# Substitutions in a minibinder against T cell receptor beta variable 30

The target is T cell receptor beta variable 30 from Polypteridae.

Target sequence: MLLLLLCVWTVIRFSGSASPKIFQNPLFIAKFPGQPVELDCALDGTSNPNLYWYRQDASGMLELLLYSVVTGSVENNGYKNFTAERPEDLKFKLKIKSLLASHTAVYYCAWSKTQ

Starting binder: MARLRRLSRRERRRKRRELLRRLRRGGSERDLREFLALNLIMAAERPASPFRLPPDAELGLTAIFPLTHPGGSEAAARRAFRRFLDRQAERVLS

Co-folded model of the target and the binder:
């Protein structure tokens, strides 16, 4: 599993020399209910971004879960089962303490320039 | 990602249909990432959407599938993910 994600990561890194790149892995996680989940997001090629965690379920419902405008700060948009950490300028980790079936979704990390 | 956001609504729908056809034939991981990114972009642009993606946002993607049966295999998880994608395709296509 991790080896396949590393191959994809390497290819993506070489294709985007001028634009910032997001490294979010793995692409696919299957875990049992009750297990913790951590998603890692890292960027390259920018500084001082706003960082976001979104999810989209099978119905197409899109939700903004948490965001961070500065290192060490996280705003939670009302999701008690989720936490996040911004330990470094370009890293933003999402945590689910205990996985539920209702958490089934596509999760993604996004960034934007601070204005 | 920015490339996909510059497409018109009609171009995005056409691209999304093409990607879904490729994925049904075994498609690449790149095809999957673009398909999911289009699902997000199109959902965020709906009038009823509670929020908008930031204009210069770039996206990374991870799919999470909790198994409802503890004895599930990787193969079962992949089948469940395929069904999830099919449901998203039905709901986001309009």
């Amino acid at each position: 599993m991790l080896l396949l994600l590393l191959c994809v990561w390497t290819v993506i890194r070489f294709s985007g020399s001028a634009s910032p790149k997001i490294f979010q892995n793995p692409l696919f996680i299957a875990k049992f209910p009750g297990q913790p989940v951590e998603l890692d997001c890292a960027l390259d090629g920018t500084s001082n971004p706003n960082l976001y965690w979104y999810r989209q379920d099978a119905s197409g419902m899109l939700e903004l879960l948490l965001y961070s405008v500065v290192t060490g700060s996280v705003e939670n948009n009302g999701y008690k089962n989720f936490t996040a950490e911004r330990p470094e300028d370009l890293k933003f980790k999402l945590k689910i303490k205990s996985l539920l079936a209702s958490h089934t979704a596509v999760y993604y990390c996004a960034w934007s320039k601070t204005q | 990602m920015a490339r996909l956001r510059r497409l018109s609504r009609r171009e995005r729908r056409r691209k999304r249909r093409e990607l879904l056809r490729r994925l049904r034939r075994g498609g690449s991981e790149r095809d999957l990432r673009e398909f999911l990114a289009l699902n997000l972009i199109m959902a965020a642009e709906r009038p009823a959407s509670p929020f908008r993606l930031p204009p210069d946002a770039e996206l990374g993607l991870t799919a999470i599938f909790p198994l409802t049966h503890p004895g599930g295999s990787e193969a079962a998880a992949r089948r469940a993910f395929r069904r999830f994608l099919d449901r998203q395709a039905e709901r986001v296509l309009s």

Every binding outcome here is a prediction, drawn from structures that are themselves modeled rather than measured.

## Design 1: L40R/P66A

L40R/P66A is expected to hurt binding severely relative to the starting binder, our first template. There, helical Leu40 rests against target Leu62 and Tyr108, and Pro66, in the binder's strand, meets target Leu99 and Thr104. The variant cannot be placed reliably, so a charge intruding on a hydrophobic patch is only a possible cause.

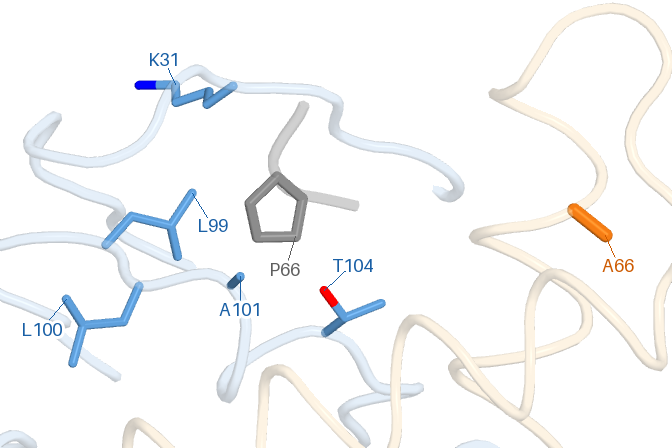
P66A on the earlier pose near target Leu99 and Thr104, with the old side chain gray, the new one orange and target residues blue. Throughout, dashed lines are the polar contacts of just the one model drawn; the description keeps to bonds found in a majority of the models.

## Design 2: L61F/T62K/T68D

L61F/T62K/T68D is also expected to hurt greatly. The template's loop residue Thr62 hydrogen-bonds to target Gln24 and lies against Leu39, where a long, charged lysine may fit poorly. Again, no dependable pose is available to check this.

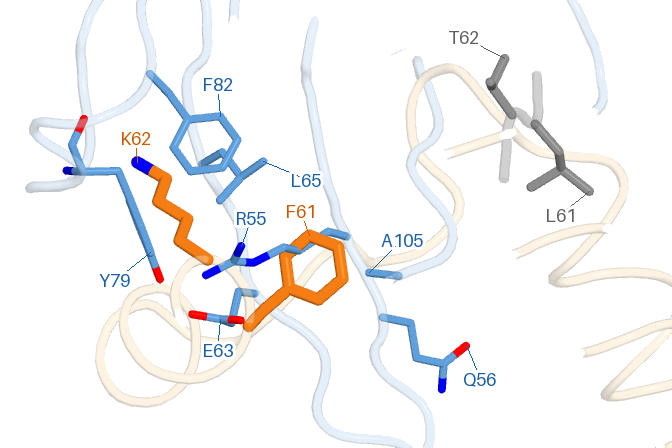
T62K and L61F on the earlier pose, with target Arg55, Gln56 and Glu63.

## Design 3: R52S/L67M

R52S/L67M is expected to make little difference, so the template stays. Met67 reaches target Leu99, His103 and Thr104 but gives up Leu67's backbone bond to target Lys31, perhaps an even trade. Binder position 52 only grazes the target either way.

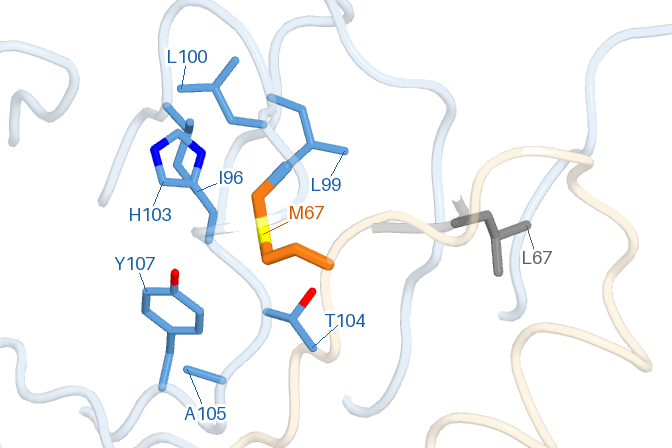
L67M near target Leu99, His103 and Thr104, with the old binder on the new pose.

## Design 4: L40F/I64S/P66V

L40F/I64S/P66V is expected to help greatly and becomes the template. Phe40 keeps leucine's packing against target Leu62 and Tyr108 and adds Tyr54, a suitable partner for an aromatic ring.

The binder's strand appears to slide by two residues. Ser64 takes over Thr62's backbone pairing with target Tyr107, and its hydroxyl bonds to the backbone of target Pro26. Val66, which has the amide hydrogen that proline lacks, inherits Ile64's pairing with target Ala105 and packs against Leu99 and Tyr107. No single substitution can be credited from this design alone.

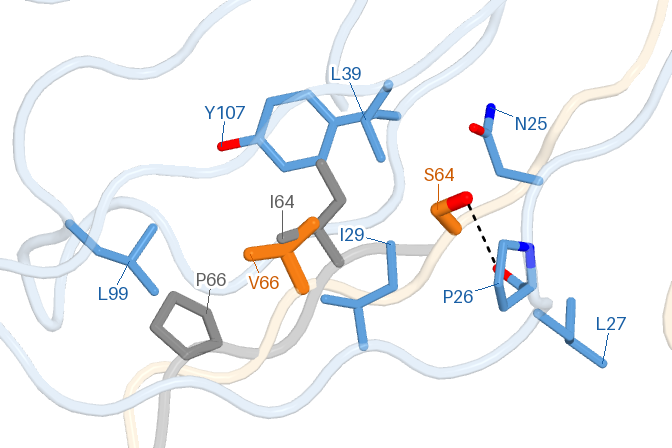
I64S and P66V near target Pro26, Leu99 and Tyr107, with the old binder on the new pose.

## Design 5: L67A/H69G

L67A/H69G is expected to help, and both substitutions join the template. Ala67 preserves the strand's backbone bonds to target Ile29 and Lys31, while its packing moves from Ala30 to Thr104. In the following loop, Gly69 bonds to target Phe32 as well as Lys31, possibly because glycine allows an easier turn.

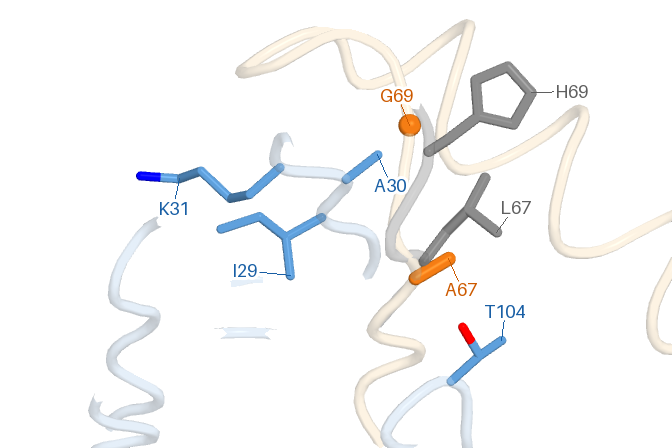
L67A and H69G with target Ile29, Ala30, Lys31 and Thr104.

## Design 6: S64V/F65A/V66D

Expect S64V/F65A/V66D to hurt badly. The pose shifts, and the strand returns to its original pairing. Val64 lacks serine's bonds to target Gln24 and Pro26, Ala65 loses packing against target Thr104 and Ala105, and Asp66 leaves valine's hydrophobic pocket, probably because burying a charge is costly.

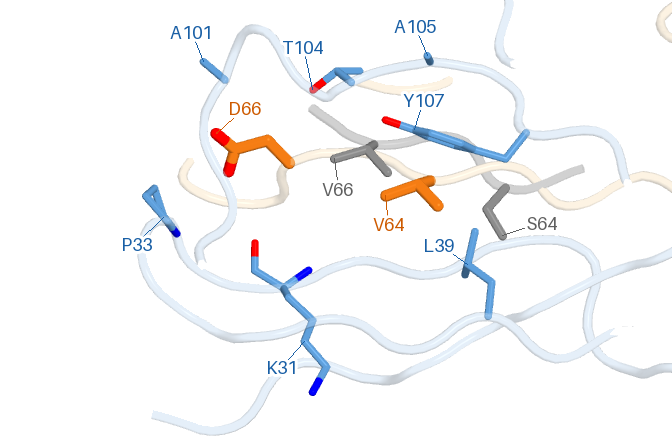
S64V and V66D near target Pro33, Leu39 and Tyr107, with the old binder on the new pose.

## Design 7: A57P/A76R

A57P/A76R is expected to hurt. Both binder alanines only brush the target, and neither replacement makes a lasting contact, so the contacts leave this loss unexplained.

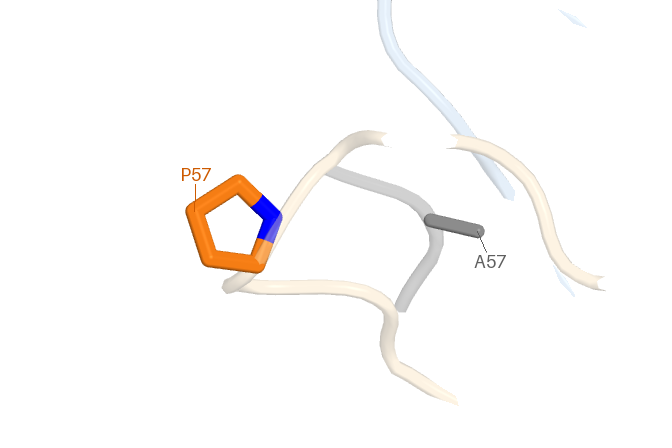
A57P with the old binder on the new pose and no target residue close enough to draw.

## Design 8: F40I/P54L/G72V

Together, F40I/P54L/G72V are expected to hurt substantially. Ile40 loses target Tyr54 and Tyr108 and hardly reaches Leu62, while nearby binder Leu36 lets go of target Val106. Loop residues Leu54 and Val72 gain packing, apparently too little to compensate, and Gly72's backbone bond to target Ala30 disappears.

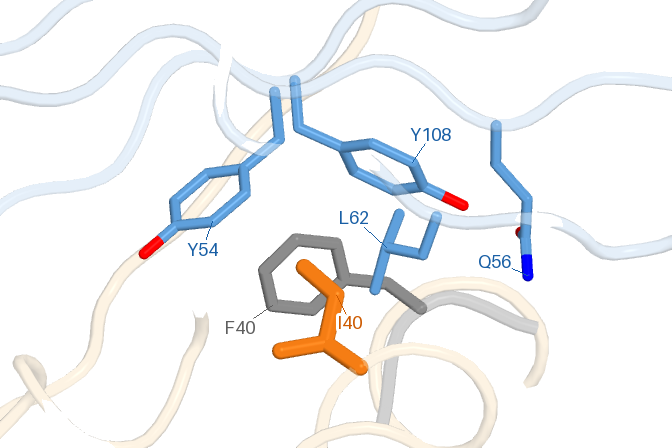
F40I with target Tyr54, Leu62 and Tyr108.

## Design 9: F40L/G71L/S73Y

F40L/G71L/S73Y is expected to hurt sharply. Leu40 touches the same target residues as phenylalanine, and binder positions 71 and 73 remain marginal, so their contacts explain little. Leucine may fill the patch less fully, or the loop may need glycine's flexibility.

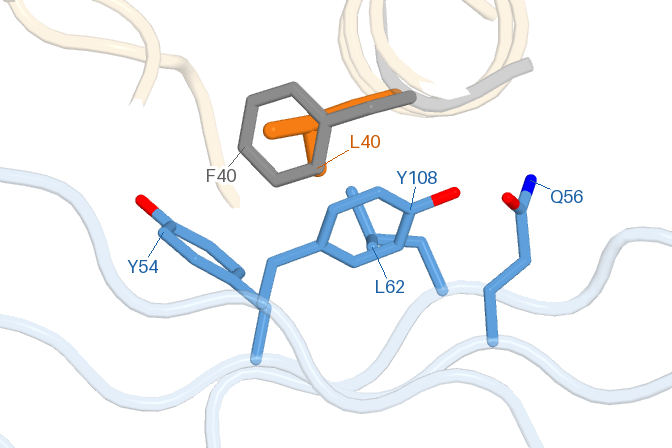
F40L with target Tyr54, Leu62 and Tyr108.

## Design 10: T62F/G69D

The pair T62F/G69D is expected to hurt greatly. Phe62 keeps threonine's partners and adds others, including target Asp40, Cys41 and Trp53, but extra contacts can mean crowding. Asp69 also loses glycine's backbone bond to target Phe32, so either substitution could be responsible.

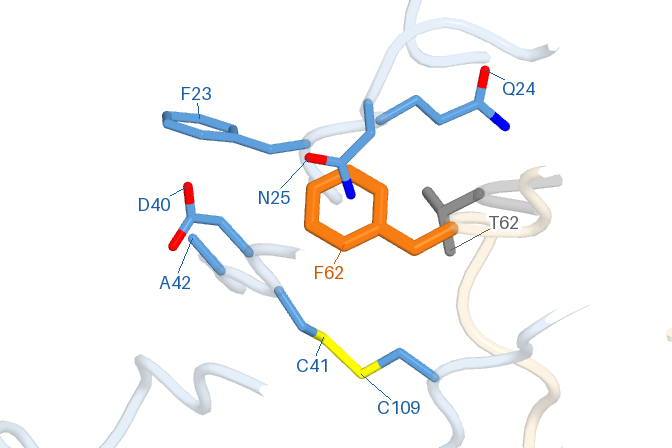
T62F with target Phe23, Gln24, Asp40 and Cys41.

## Design 11: S64T/A77F/R91F

S64T/A77F/R91F is expected to hurt severely. The pose shifts, and Thr64 loses serine's hydrogen bonds despite retaining a hydroxyl, suggesting little room for an extra methyl. On the binder's last helix, Phe77 loses contact with target Ile29, and Phe91 cannot replace arginine's bond to the backbone of target Ser59.

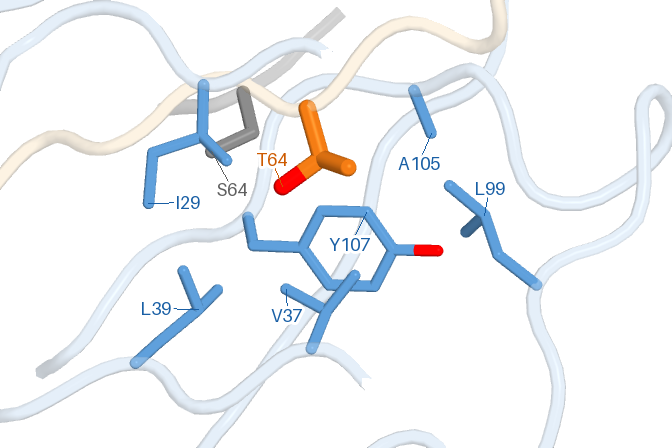
S64T near target Ile29, Leu39 and Tyr107, with the old binder on the new pose.

## Design 12: F40P/G71P/R87W

Expect F40P/G71P/R87W to hurt heavily. No trustworthy pose emerges. Proline removes the ring that lay against target Tyr54, Leu62 and Tyr108 and may distort the binder's helix, though the other substitutions could contribute.

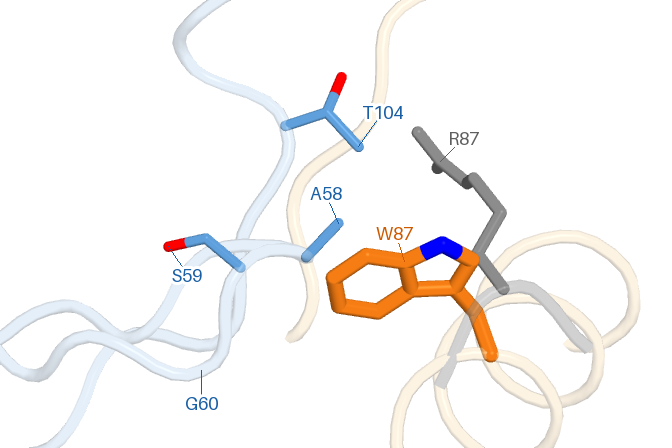
R87W with target Ala58, Ser59 and Gly60.

## Design 13: G71D/A77L/F84R

G71D/A77L/F84R is expected to hurt by a wide margin. In the template, helical Phe84 covers target Asp57, Ala58, Ala105 and Val106. Arginine keeps only Ala58 of these, and its new bond to the backbone of target Gln56 probably cannot repay the lost nonpolar packing. Binder Leu77 also loses target Ile29.

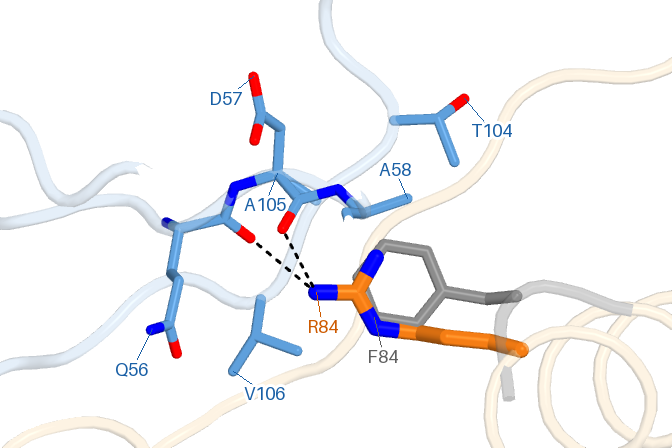
F84R with target Gln56, Ala58, Ala105 and Val106.

## Design 14: F51Y/A77F/R91P

F51Y/A77F/R91P is expected to hurt greatly. Loop residue Tyr51 loses target Tyr54, and Phe77 again misses target Ile29. Pro91 drops arginine's contacts with target Ser59 and may disrupt the binder's last helix.

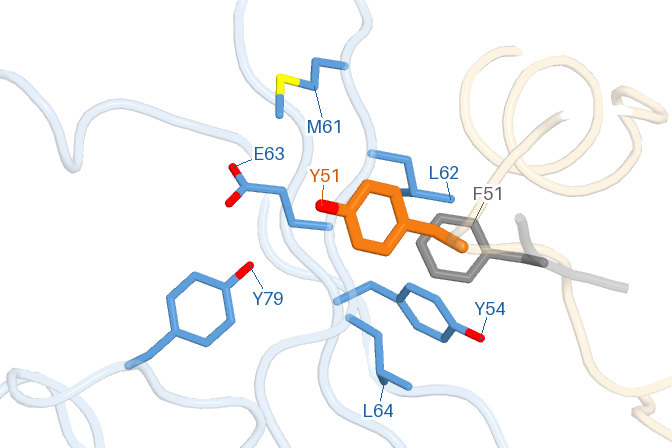
F51Y with target Tyr54, Leu62, Glu63 and Leu64.

## Design 15: F40P/A44S/A57L

Combined, F40P/A44S/A57L are expected to hurt badly. Pro40 and Ser44 make no stable target contact, and binder Leu36, Asn39 and Ala43 each lose an interaction, consistent with a disturbed helix. Leu57 reaches target Tyr54 without rescuing the design.

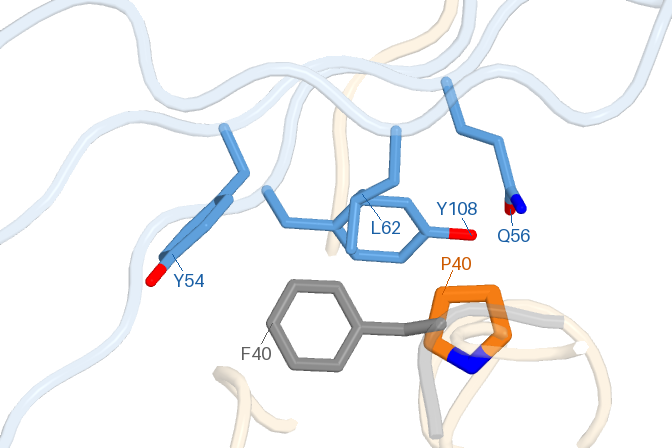
F40P with target Tyr54, Gln56, Leu62 and Tyr108.

## Design 16: S64P/F65A

S64P/F65A is expected to hurt severely. Pro64 has neither a hydroxyl nor an amide hydrogen, and the bonds to target Gln24, Pro26 and Tyr107 vanish. Ala65 merely skims target Phe28 and loses its backbone pairing, so the strand probably loosens.

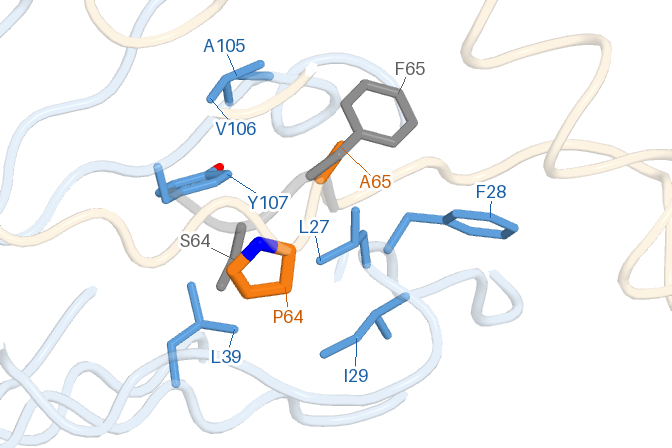
S64P and F65A with target Leu27, Phe28, Leu39 and Tyr107.

## Design 17: G60S/T68D

G60S/T68D is expected to hurt. Ser60 gains contact with target Ile22, and Asp68 bonds to target Thr104 but loses Leu100. A charge beside target Pro33, Leu99 and Ala101 may cost more than that bond returns.

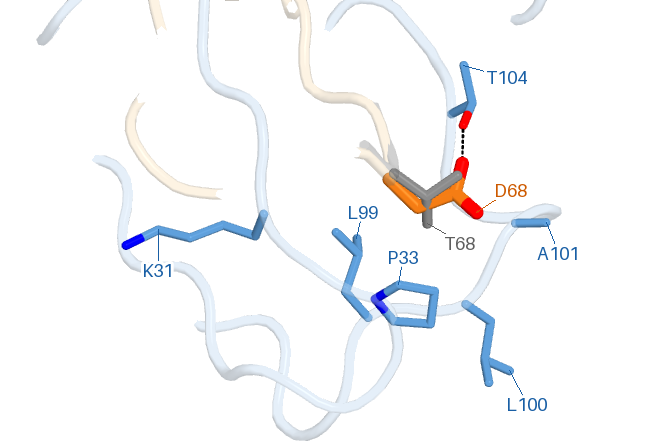
T68D with target Pro33, Leu99, Leu100 and Thr104.

## Design 18: F40M/L59F/R87Y

Expect F40M/L59F/R87Y to hurt greatly. Met40 and Tyr87 keep their predecessors' partners, and Phe59 adds target Ala110, so these contacts do not explain the loss. Flexible methionine may be a poor stand-in for a flat, rigid ring.

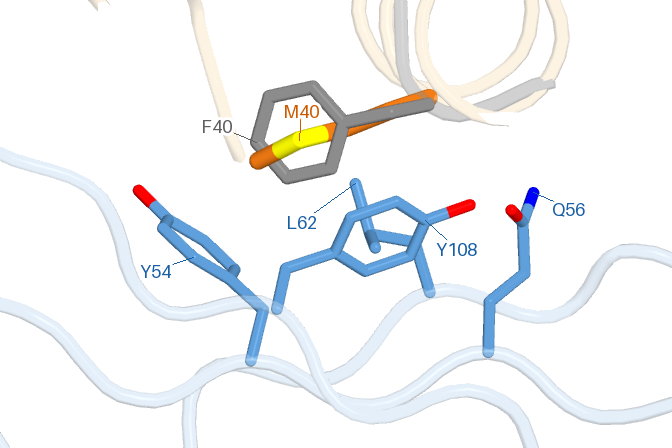
F40M with target Tyr54, Leu62 and Tyr108.

## Design 19: L61M/R87L

L61M/R87L is expected to hurt. Loop residue Met61 gains packing against target Tyr108 and Ala110, and Leu87 still meets target Ala58, so the contacts offer no clear reason.

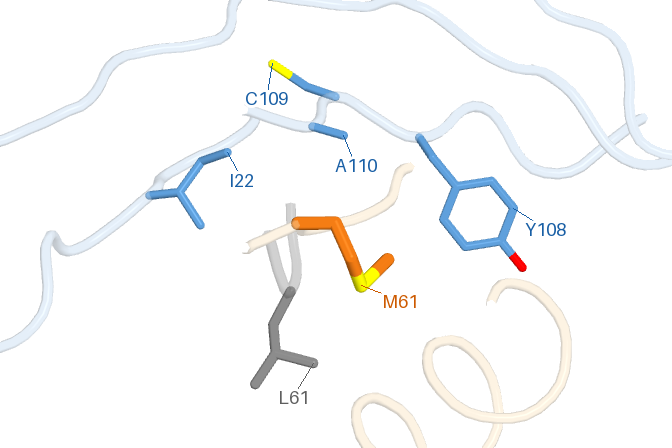
L61M near target Tyr108 and Ala110, with the old binder on the new pose.

## The final template: L40F/I64S/P66V/L67A/H69G

Design 5, which includes the substitutions of design 4, is the best overall and is predicted to bind far better than the starting binder.

Final sequence: MARLRRLSRRERRRKRRELLRRLRRGGSERDLREFLALNFIMAAERPASPFRLPPDAELGLTASFVATGPGGSEAAARRAFRRFLDRQAERVLS

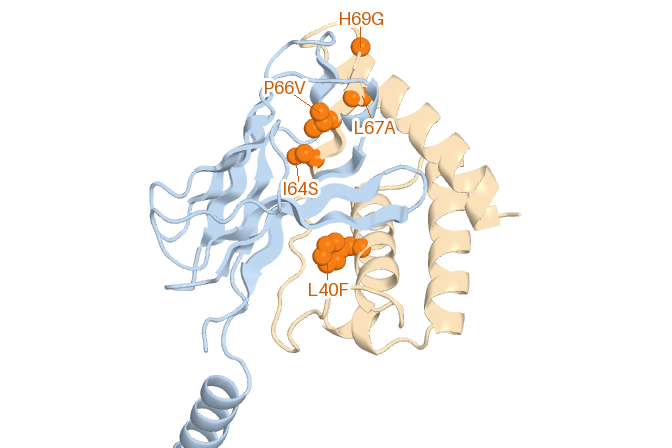
The final complex, with the target pale blue, the binder pale orange and the substituted side chains as orange spheres.

## What the target wants from a binder

The predictions favor a binder strand whose backbone pairs with two target segments, Leu27 to Lys31 and Ala105 to Tyr107. Along it, they prefer a small hydrogen-bonding serine at 64, phenylalanine at 65 against target Phe28, and a nonpolar valine at 66 among target Ile29, Val37, Leu39, Leu99 and Tyr107. Compact binder residues complete the fit: threonine at 62 and 68, alanine at 67 and 77, and glycine at 69.

Elsewhere, they favor aromatic rings, with binder Phe40 and Phe51 around target Tyr54 and Leu62, and binder Phe84 over target Ala105 and Val106.

They disfavor proline in the contacting helices or mid-strand, charge at binder positions 40, 66, 68 and 84, and added bulk at 62, 64 and 77. Because every design combines substitutions, these preferences are inferences, and extra contacts alone do not ensure better predicted binding.